The target was a HicB family antitoxin from a Saprospiraceae bacterium, part of a type II toxin-antitoxin system, and the binder was a nanobody.

Target sequence, possibly a single domain: MVSQSDEILFTAHIKFDKASEMYYGYLPNLPAAQTFALNLDELYKNLNEVLNLCLEELSAEEISNAQSHFIGTALLRVKK

Starting nanobody: QVQLVESGGGLVQPRGSLRLSCAASGFTDDIFIMSWYRQAPGKEREMVSTIQTYNGRTNYSDSVKGRFTISRDNAKNTVYLHMNSLKPEDTAVYYCNAWQGDDQPWGQGTQVTVSS

Predicted starting complex, target first:
Amino acid sequence: MVSQSDEILFTAHIKFDKASEMYYGYLPNLPAAQTFALNLDELYKNLNEVLNLCLEELSAEEISNAQSHFIGTALLRVKK
Amino acid sequence: QVQLVESGGGLVQPRGSLRLSCAASGFTDDIFIMSWYRQAPGKEREMVSTIQTYNGRTNYSDSVKGRFTISRDNAKNTVYLHMNSLKPEDTAVYYCNAWQGDDQPWGQGTQVTVSS
Repeated sequence: MVSQSDEILFTAHIKFDKASEMYYGYLPNLPAAQTFALNLDELYKNLNEVLNLCLEELSAEEISNAQSHFIGTALLRVKK
Repeated sequence: QVQLVESGGGLVQPRGSLRLSCAASGFTDDIFIMSWYRQAPGKEREMVSTIQTYNGRTNYSDSVKGRFTISRDNAKNTVYLHMNSLKPEDTAVYYCNAWQGDDQPWGQGTQVTVSS
């Protein structure tokens, strides 16, 4: 059984493409893991599917090197 | 570096058929997304169809559903656009592209002209 402390994190970059009206996503640290969907819930599911497919082809070292320490962005407000 | 080469464009009569090809090179694995777009003079570029290789998922614009089919060659990074029941409104330059991270490399385009 894998504990929660054994989880590794991957960051996804997501775009909405106006011309296709679809969402596209990929993992910067594992760019082969890319997909699209009509909505964000489906995109998340599709990203998890393709991530797991890509991980089957990687060694433990490659997986460790592919994980991400980036956890988000934030807006900071400063008054002048 | 992904490189894309379109072929198969030409002049065709209304209700005719045409097959476009897009040969891709530079992919490092079998998982990719490729799309066909088109742009007619004075109009914005629009998506025609998209295919994802790992599960065969496709999407089509409403204007081509039931007439066009996107497919791939199982043995190579080549996608096709099978165009049937062509109309003068389908006249455009057709581009293929791929998604590569944040980038969207494009082919040079191939002209399709449906005579009126």

Residues are numbered sequentially along each chain, not by an antibody scheme. The site combined target strands bearing K15, D17, M22, Y24, Y26 and Q34 to F36, loop residues such as S20 and A32, and a helical surface bearing N46, E49, V50 and L53. All structures and effects on binding described here were computed, not measured. Each variant was built on and compared with the template, the best design up to that point.

## Variant 1: F32L

F32L, in CDR1, was predicted to bind better. Both side chains only grazed target Q34, but binder D29 now met target A32, and the backbone of binder I31 hydrogen-bonded to Q34. The smaller leucine may have let the loop settle closer. This variant became the template.

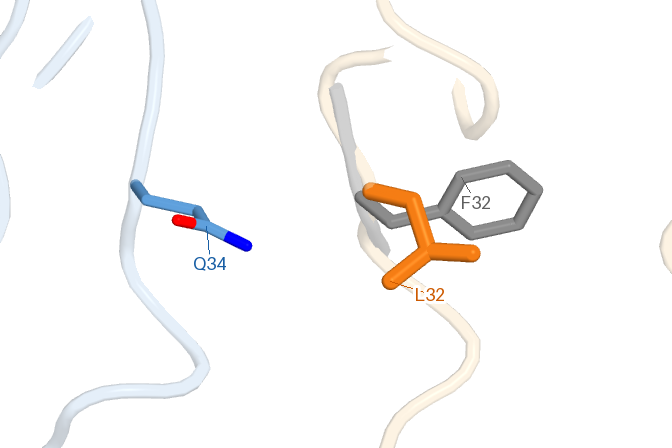
F32L beside target Q34, with the old side chain gray, the new one orange and target residues blue. These views use one predicted model apiece and draw its polar contacts as dashes; the text counts only contacts that most of the models share.

## Variant 2: W99R

W99R, in CDR3, was predicted to bind far worse. The tryptophan had lain against target K15, D17 and Y24, its backbone hydrogen-bonded to Q34. Arginine yielded no reliable model of the complex, so contacts could not explain the loss.

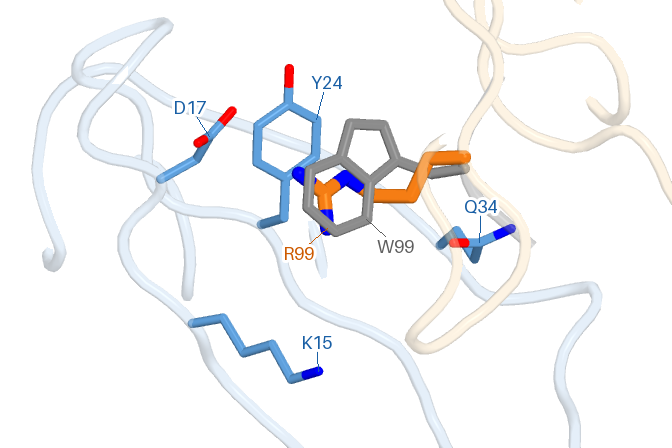
W99R with target K15, D17, Y24 and Q34.

## Variant 3: W99L

With W99L, predicted binding was again far worse, and the binder could not be placed with confidence. Leucine kept the hydrophobic character but may have been too small to cover the surface spanned by the indole ring.

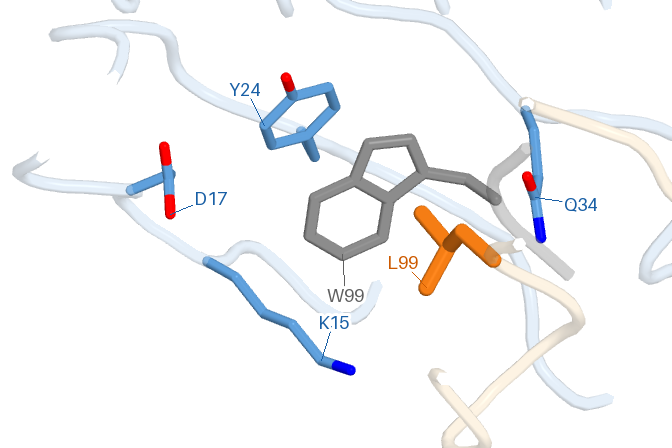
W99L with target K15, D17, Y24 and Q34.

## Variant 4: L32F+Q52M+Y54E+W99Y

The combination L32F+Q52M+Y54E+W99Y was predicted to bind far worse. It reversed the first gain and shrank the ring at 99. In CDR2, it removed the glutamine that hydrogen-bonded to target Q34 and T35, and put an acid where tyrosine had bonded to target E49 and covered V50 and L53. Charge repulsion was plausible, but no dependable structure emerged and no single mutation could be blamed.

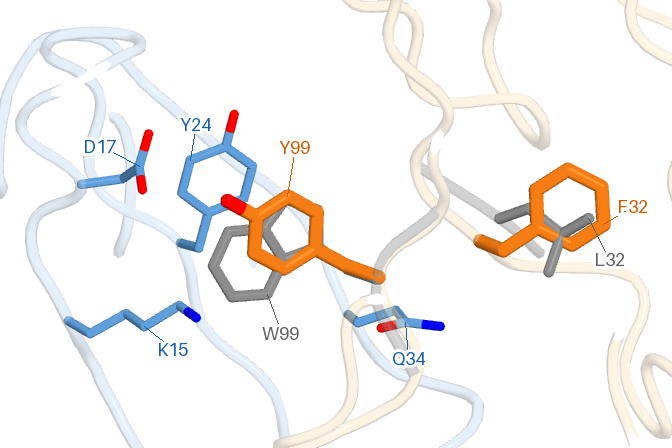
W99Y and L32F with target K15, D17, Y24 and Q34.

## Variant 5: R57L

R57L, in CDR2, left predicted binding about the same. Leucine still rested on target F36 but could not keep the salt bridge to E49. Binder Q52 also lost its bond to target T35, and binder Y54 its contact with V50. Hydrophobic contact with F36 apparently sufficed here, and the template was kept.

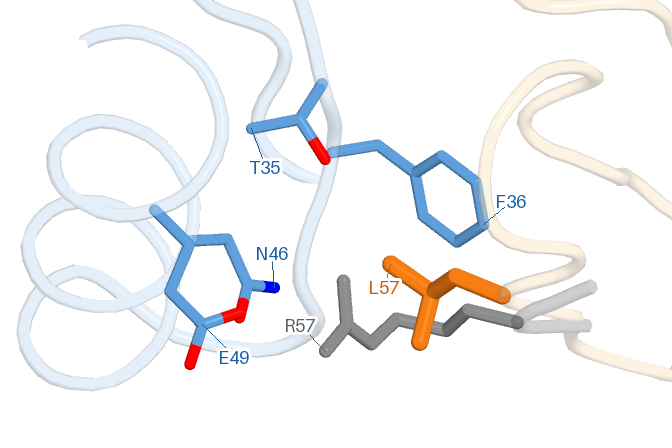
R57L with target T35, F36, N46 and E49.

## Variant 6: I31T

The CDR1 mutation I31T was predicted to bind better. Threonine retained the contact with target V50 and the backbone hydrogen bond to Q34, and added a bond to the target backbone at A32. Binder R57 also reached target N46. A branched side chain with a hydroxyl seemed to suit this partly polar spot, and T31 joined L32 in the template.

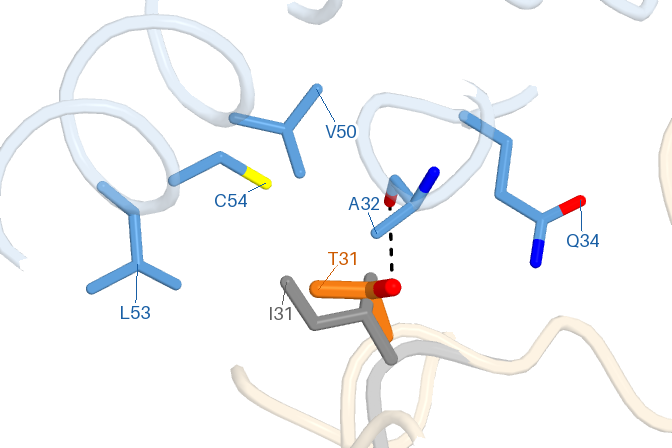
I31T with target A32, Q34, V50, L53 and C54.

## Variant 7: W99R

On the new template, W99R was predicted to bind about equally well. Arginine left target K15 but formed a salt bridge with D17, lay against Y24 and kept the backbone bond to Q34. Binder G101 gained a backbone bond to Q34 and binder D102 paired with K15, while framework Y37 lost its bond to D17.

The mutation was not retained. Its contrast with variant 2, from which it differed only by I31T, suggested that tolerance of arginine depended on the rest of the interface.

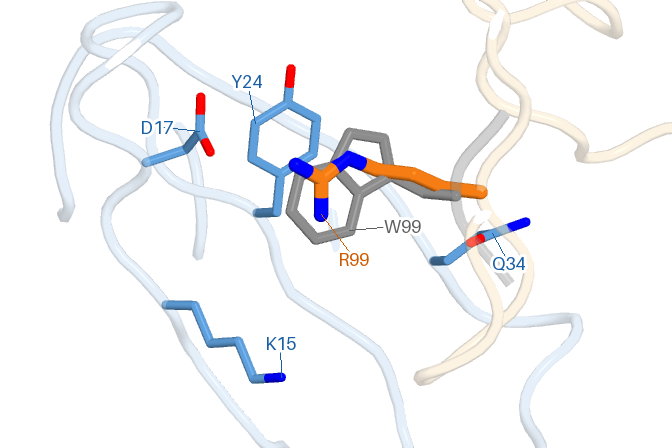
W99R with target K15, D17, Y24 and Q34.

## Variant 8: L32P

Binding was predicted to be worse with L32P. Proline made fuller contact with target Q34, and backbone bonds appeared from binder M47, G101 and D102. However, binder T31 lost its bonds to target A32 and Q34, and binder D29 left A32. The rigid proline probably distorted CDR1 at a cost those gains did not repay.

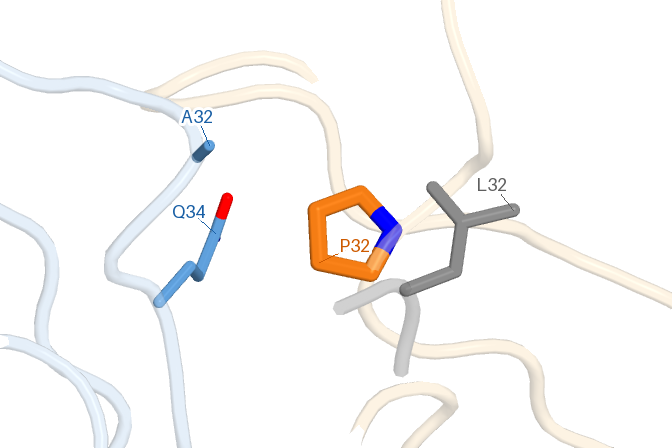
L32P with target A32 and Q34.

## Variant 9: D29Y+Q52M+N59L+D102Y

D29Y+Q52M+N59L+D102Y was predicted to bind far worse. Binder Y29 extended from target A32 to P31, L59 stayed on M22, and Y102 remained against Y26 but hydrogen-bonded to H13 instead. Binder M52 still touched target T35 and F36 without glutamine's hydrogen bonds. Binder Y54 lost its bond to target E49, and R57 its packing against N46. Lost polar contacts may have outweighed the added hydrophobic surface, though the mutations were not separated.

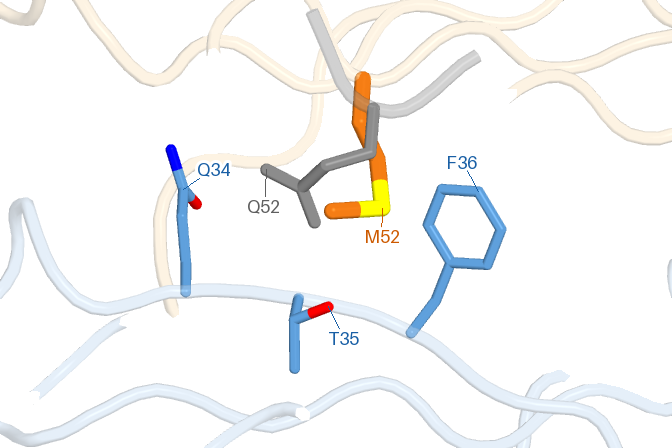
Q52M with target Q34, T35 and F36.

## Variant 10: D102S

D102S, in CDR3, made no clear difference to predicted binding. Serine still touched target Y26 but lacked aspartate's hydrogen bond to it. A new backbone bond from binder G101 to target Q34 may have compensated. The template kept its aspartate.

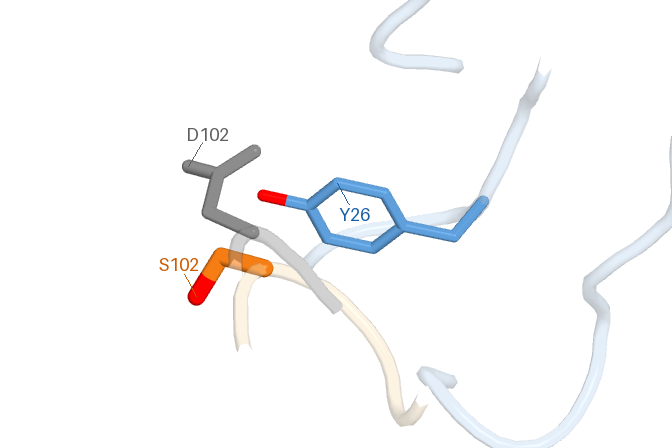
D102S beside target Y26.

## Variant 11: R57D

The charge reversal R57D was predicted to bind worse. Arginine had lain along target F36, hydrogen-bonded to N46 and paired with E49, whereas aspartate only brushed F36. New contacts from binder Q52 to the F36 backbone and from Y54 to E49 did not compensate. Since leucine had been tolerated on an earlier template, lost packing or an acid near E49 was a likelier cause than the missing salt bridge alone.

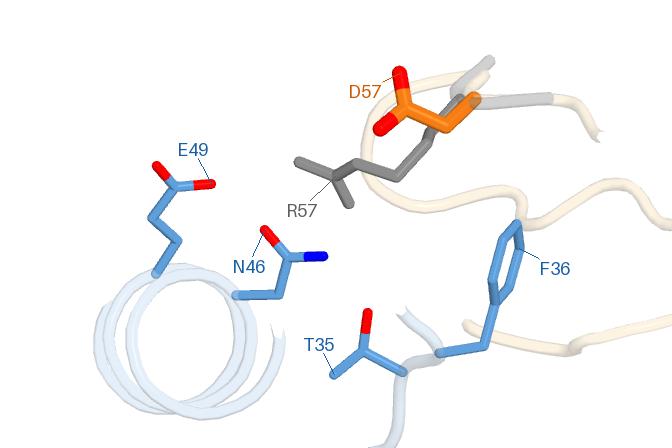
R57D with target T35, F36, N46 and E49.

## Variant 12: Q52N+Y54L+W99R+D102E

Q52N+Y54L+W99R+D102E was predicted to bind better. Binder N52 kept the hydrogen bond to the target's Q34 backbone while releasing T35 and F36. Binder L54 covered target V50 and L53 without tyrosine's bond to E49. Binder R99 paired with target D17 and lay against Y24, E102 preserved the bond to Y26, and the G101 backbone reached Q34.

Binder D29 and T31 lost their contacts with target A32, and Y37 its bond to D17, so the contacts offered no simple account of the gain. W99R alone had been neutral, and no mutation could be credited individually. All were carried into the template.

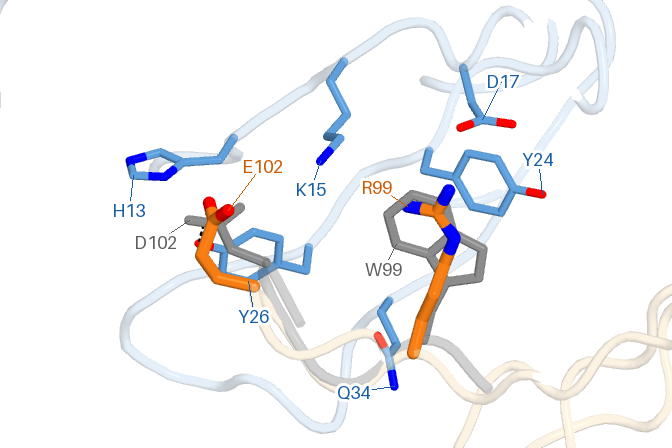
W99R and D102E with target H13, K15, D17, Y24, Y26 and Q34.

## Variant 13: R99S

R99S was predicted to bind worse. Serine kept the backbone bond to target Q34 but reached neither D17 nor Y24, and a new bond from binder Q104 to target K15 did not make up the difference. The position appeared to need a large side chain as well as its backbone.

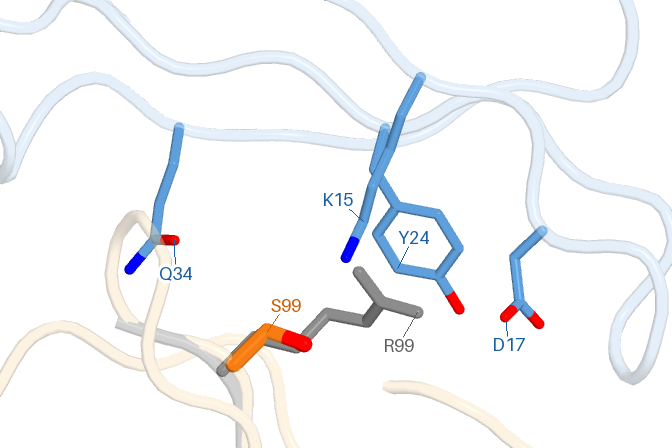
R99S with target K15, D17, Y24 and Q34.

## Variant 14: L32F+I33V+I51V+R99T

For L32F+I33V+I51V+R99T, predicted binding was far worse. Binder V33 retained isoleucine's contacts with target Y24 and Q34 to F36, positions 32 and 51 stayed peripheral, and binder N59 gained contact with F36. Binder T99 lost D17, Y24 and the backbone bond to Q34. That was the most visible damage, although restoring F32 or trimming the isoleucines could also have contributed.

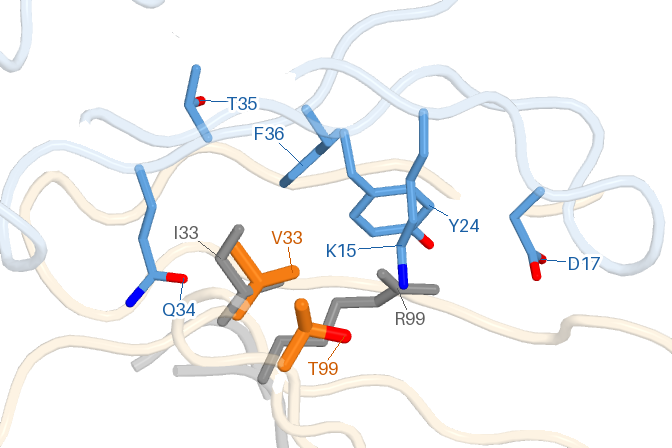
I33V and R99T with target K15, D17, Y24, Q34, T35 and F36.

## Variant 15: L32R+T50D+R57K+G101H

L32R+T50D+R57K+G101H was predicted to bind far worse. Binder R32 met target A32 and Q34, while D50 traded M22 for a hydrogen bond to Y24, placing a charge beside F36. Binder K57 kept its packing but lost the polar links to target N46 and E49, and H101 made no lasting contact.

Binder D30 gained a backbone bond to target Q34 and R99 a bond to Y24, but positions 31, 99 and 101 lost their backbone bonds to Q34, and E102 its bond to Y26. Disruption around Q34 was a plausible cause, though it could not be assigned to one mutation.

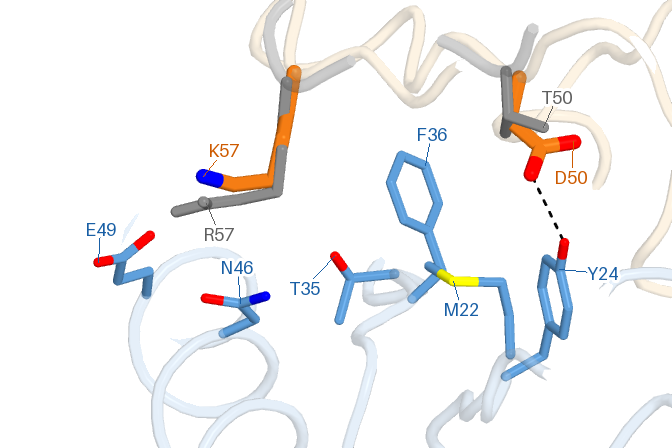
R57K and T50D with target M22, Y24, T35, F36, N46 and E49.

## Variant 16: E102L

Predicted binding was worse with E102L. Glutamate had both rested against target Y26 and hydrogen-bonded to it, whereas leucine scarcely met the ring. Serine had been tolerated earlier without that bond, so the position seemed to favor a polar side chain that stayed in contact with Y26.

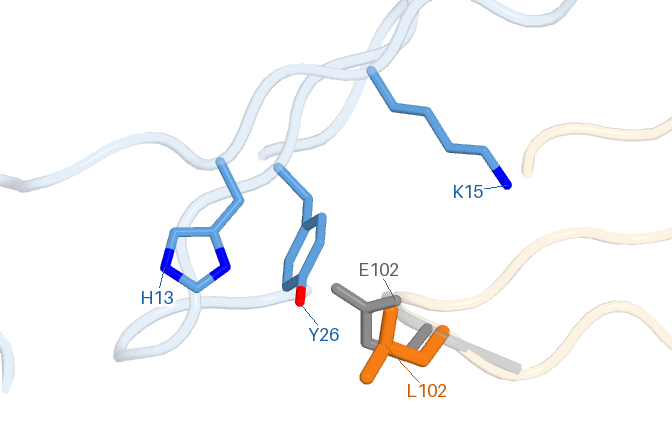
E102L with target H13, K15 and Y26.

## What the predictions favored

The best design was variant 12, carrying I31T+F32L+Q52N+Y54L+W99R+D102E. It was predicted to bind far better than the starting nanobody, with moderate confidence in the modelled interface.

Final sequence: QVQLVESGGGLVQPRGSLRLSCAASGFTDDTLIMSWYRQAPGKEREMVSTINTLNGRTNYSDSVKGRFTISRDNAKNTVYLHMNSLKPEDTAVYYCNARQGEDQPWGQGTQVTVSS

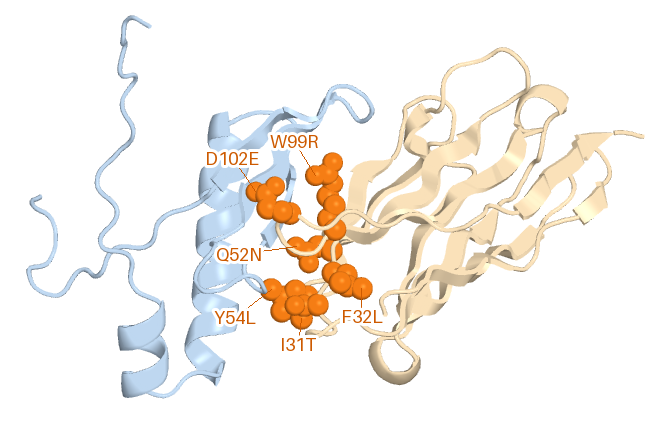
The final complex, with the target pale blue, the binder pale orange and side chains that differ from the start as orange spheres.

The predictions favored a binder organized around target Q34, with backbone hydrogen bonds from binder positions 31, 99 and 101 and an amide at 52 bonding to the target backbone. Threonine at 31 and leucine at 32 suited CDR1. Binder I33 covered target Y24 and F36, T50 met M22 and F36, and a hydrophobic side chain at 54 covered V50 and L53.

Position 99 needed a large side chain spanning target D17 and Y24, either tryptophan or, in a suitable background, arginine. Position 57 favored arginine or leucine against F36, and position 102 a polar residue against Y26. The predictions disfavored smaller residues at 99, proline or phenylalanine at 32, aspartate at 57 and leucine at 102, along with combinations that broke the hydrogen bonds around Q34.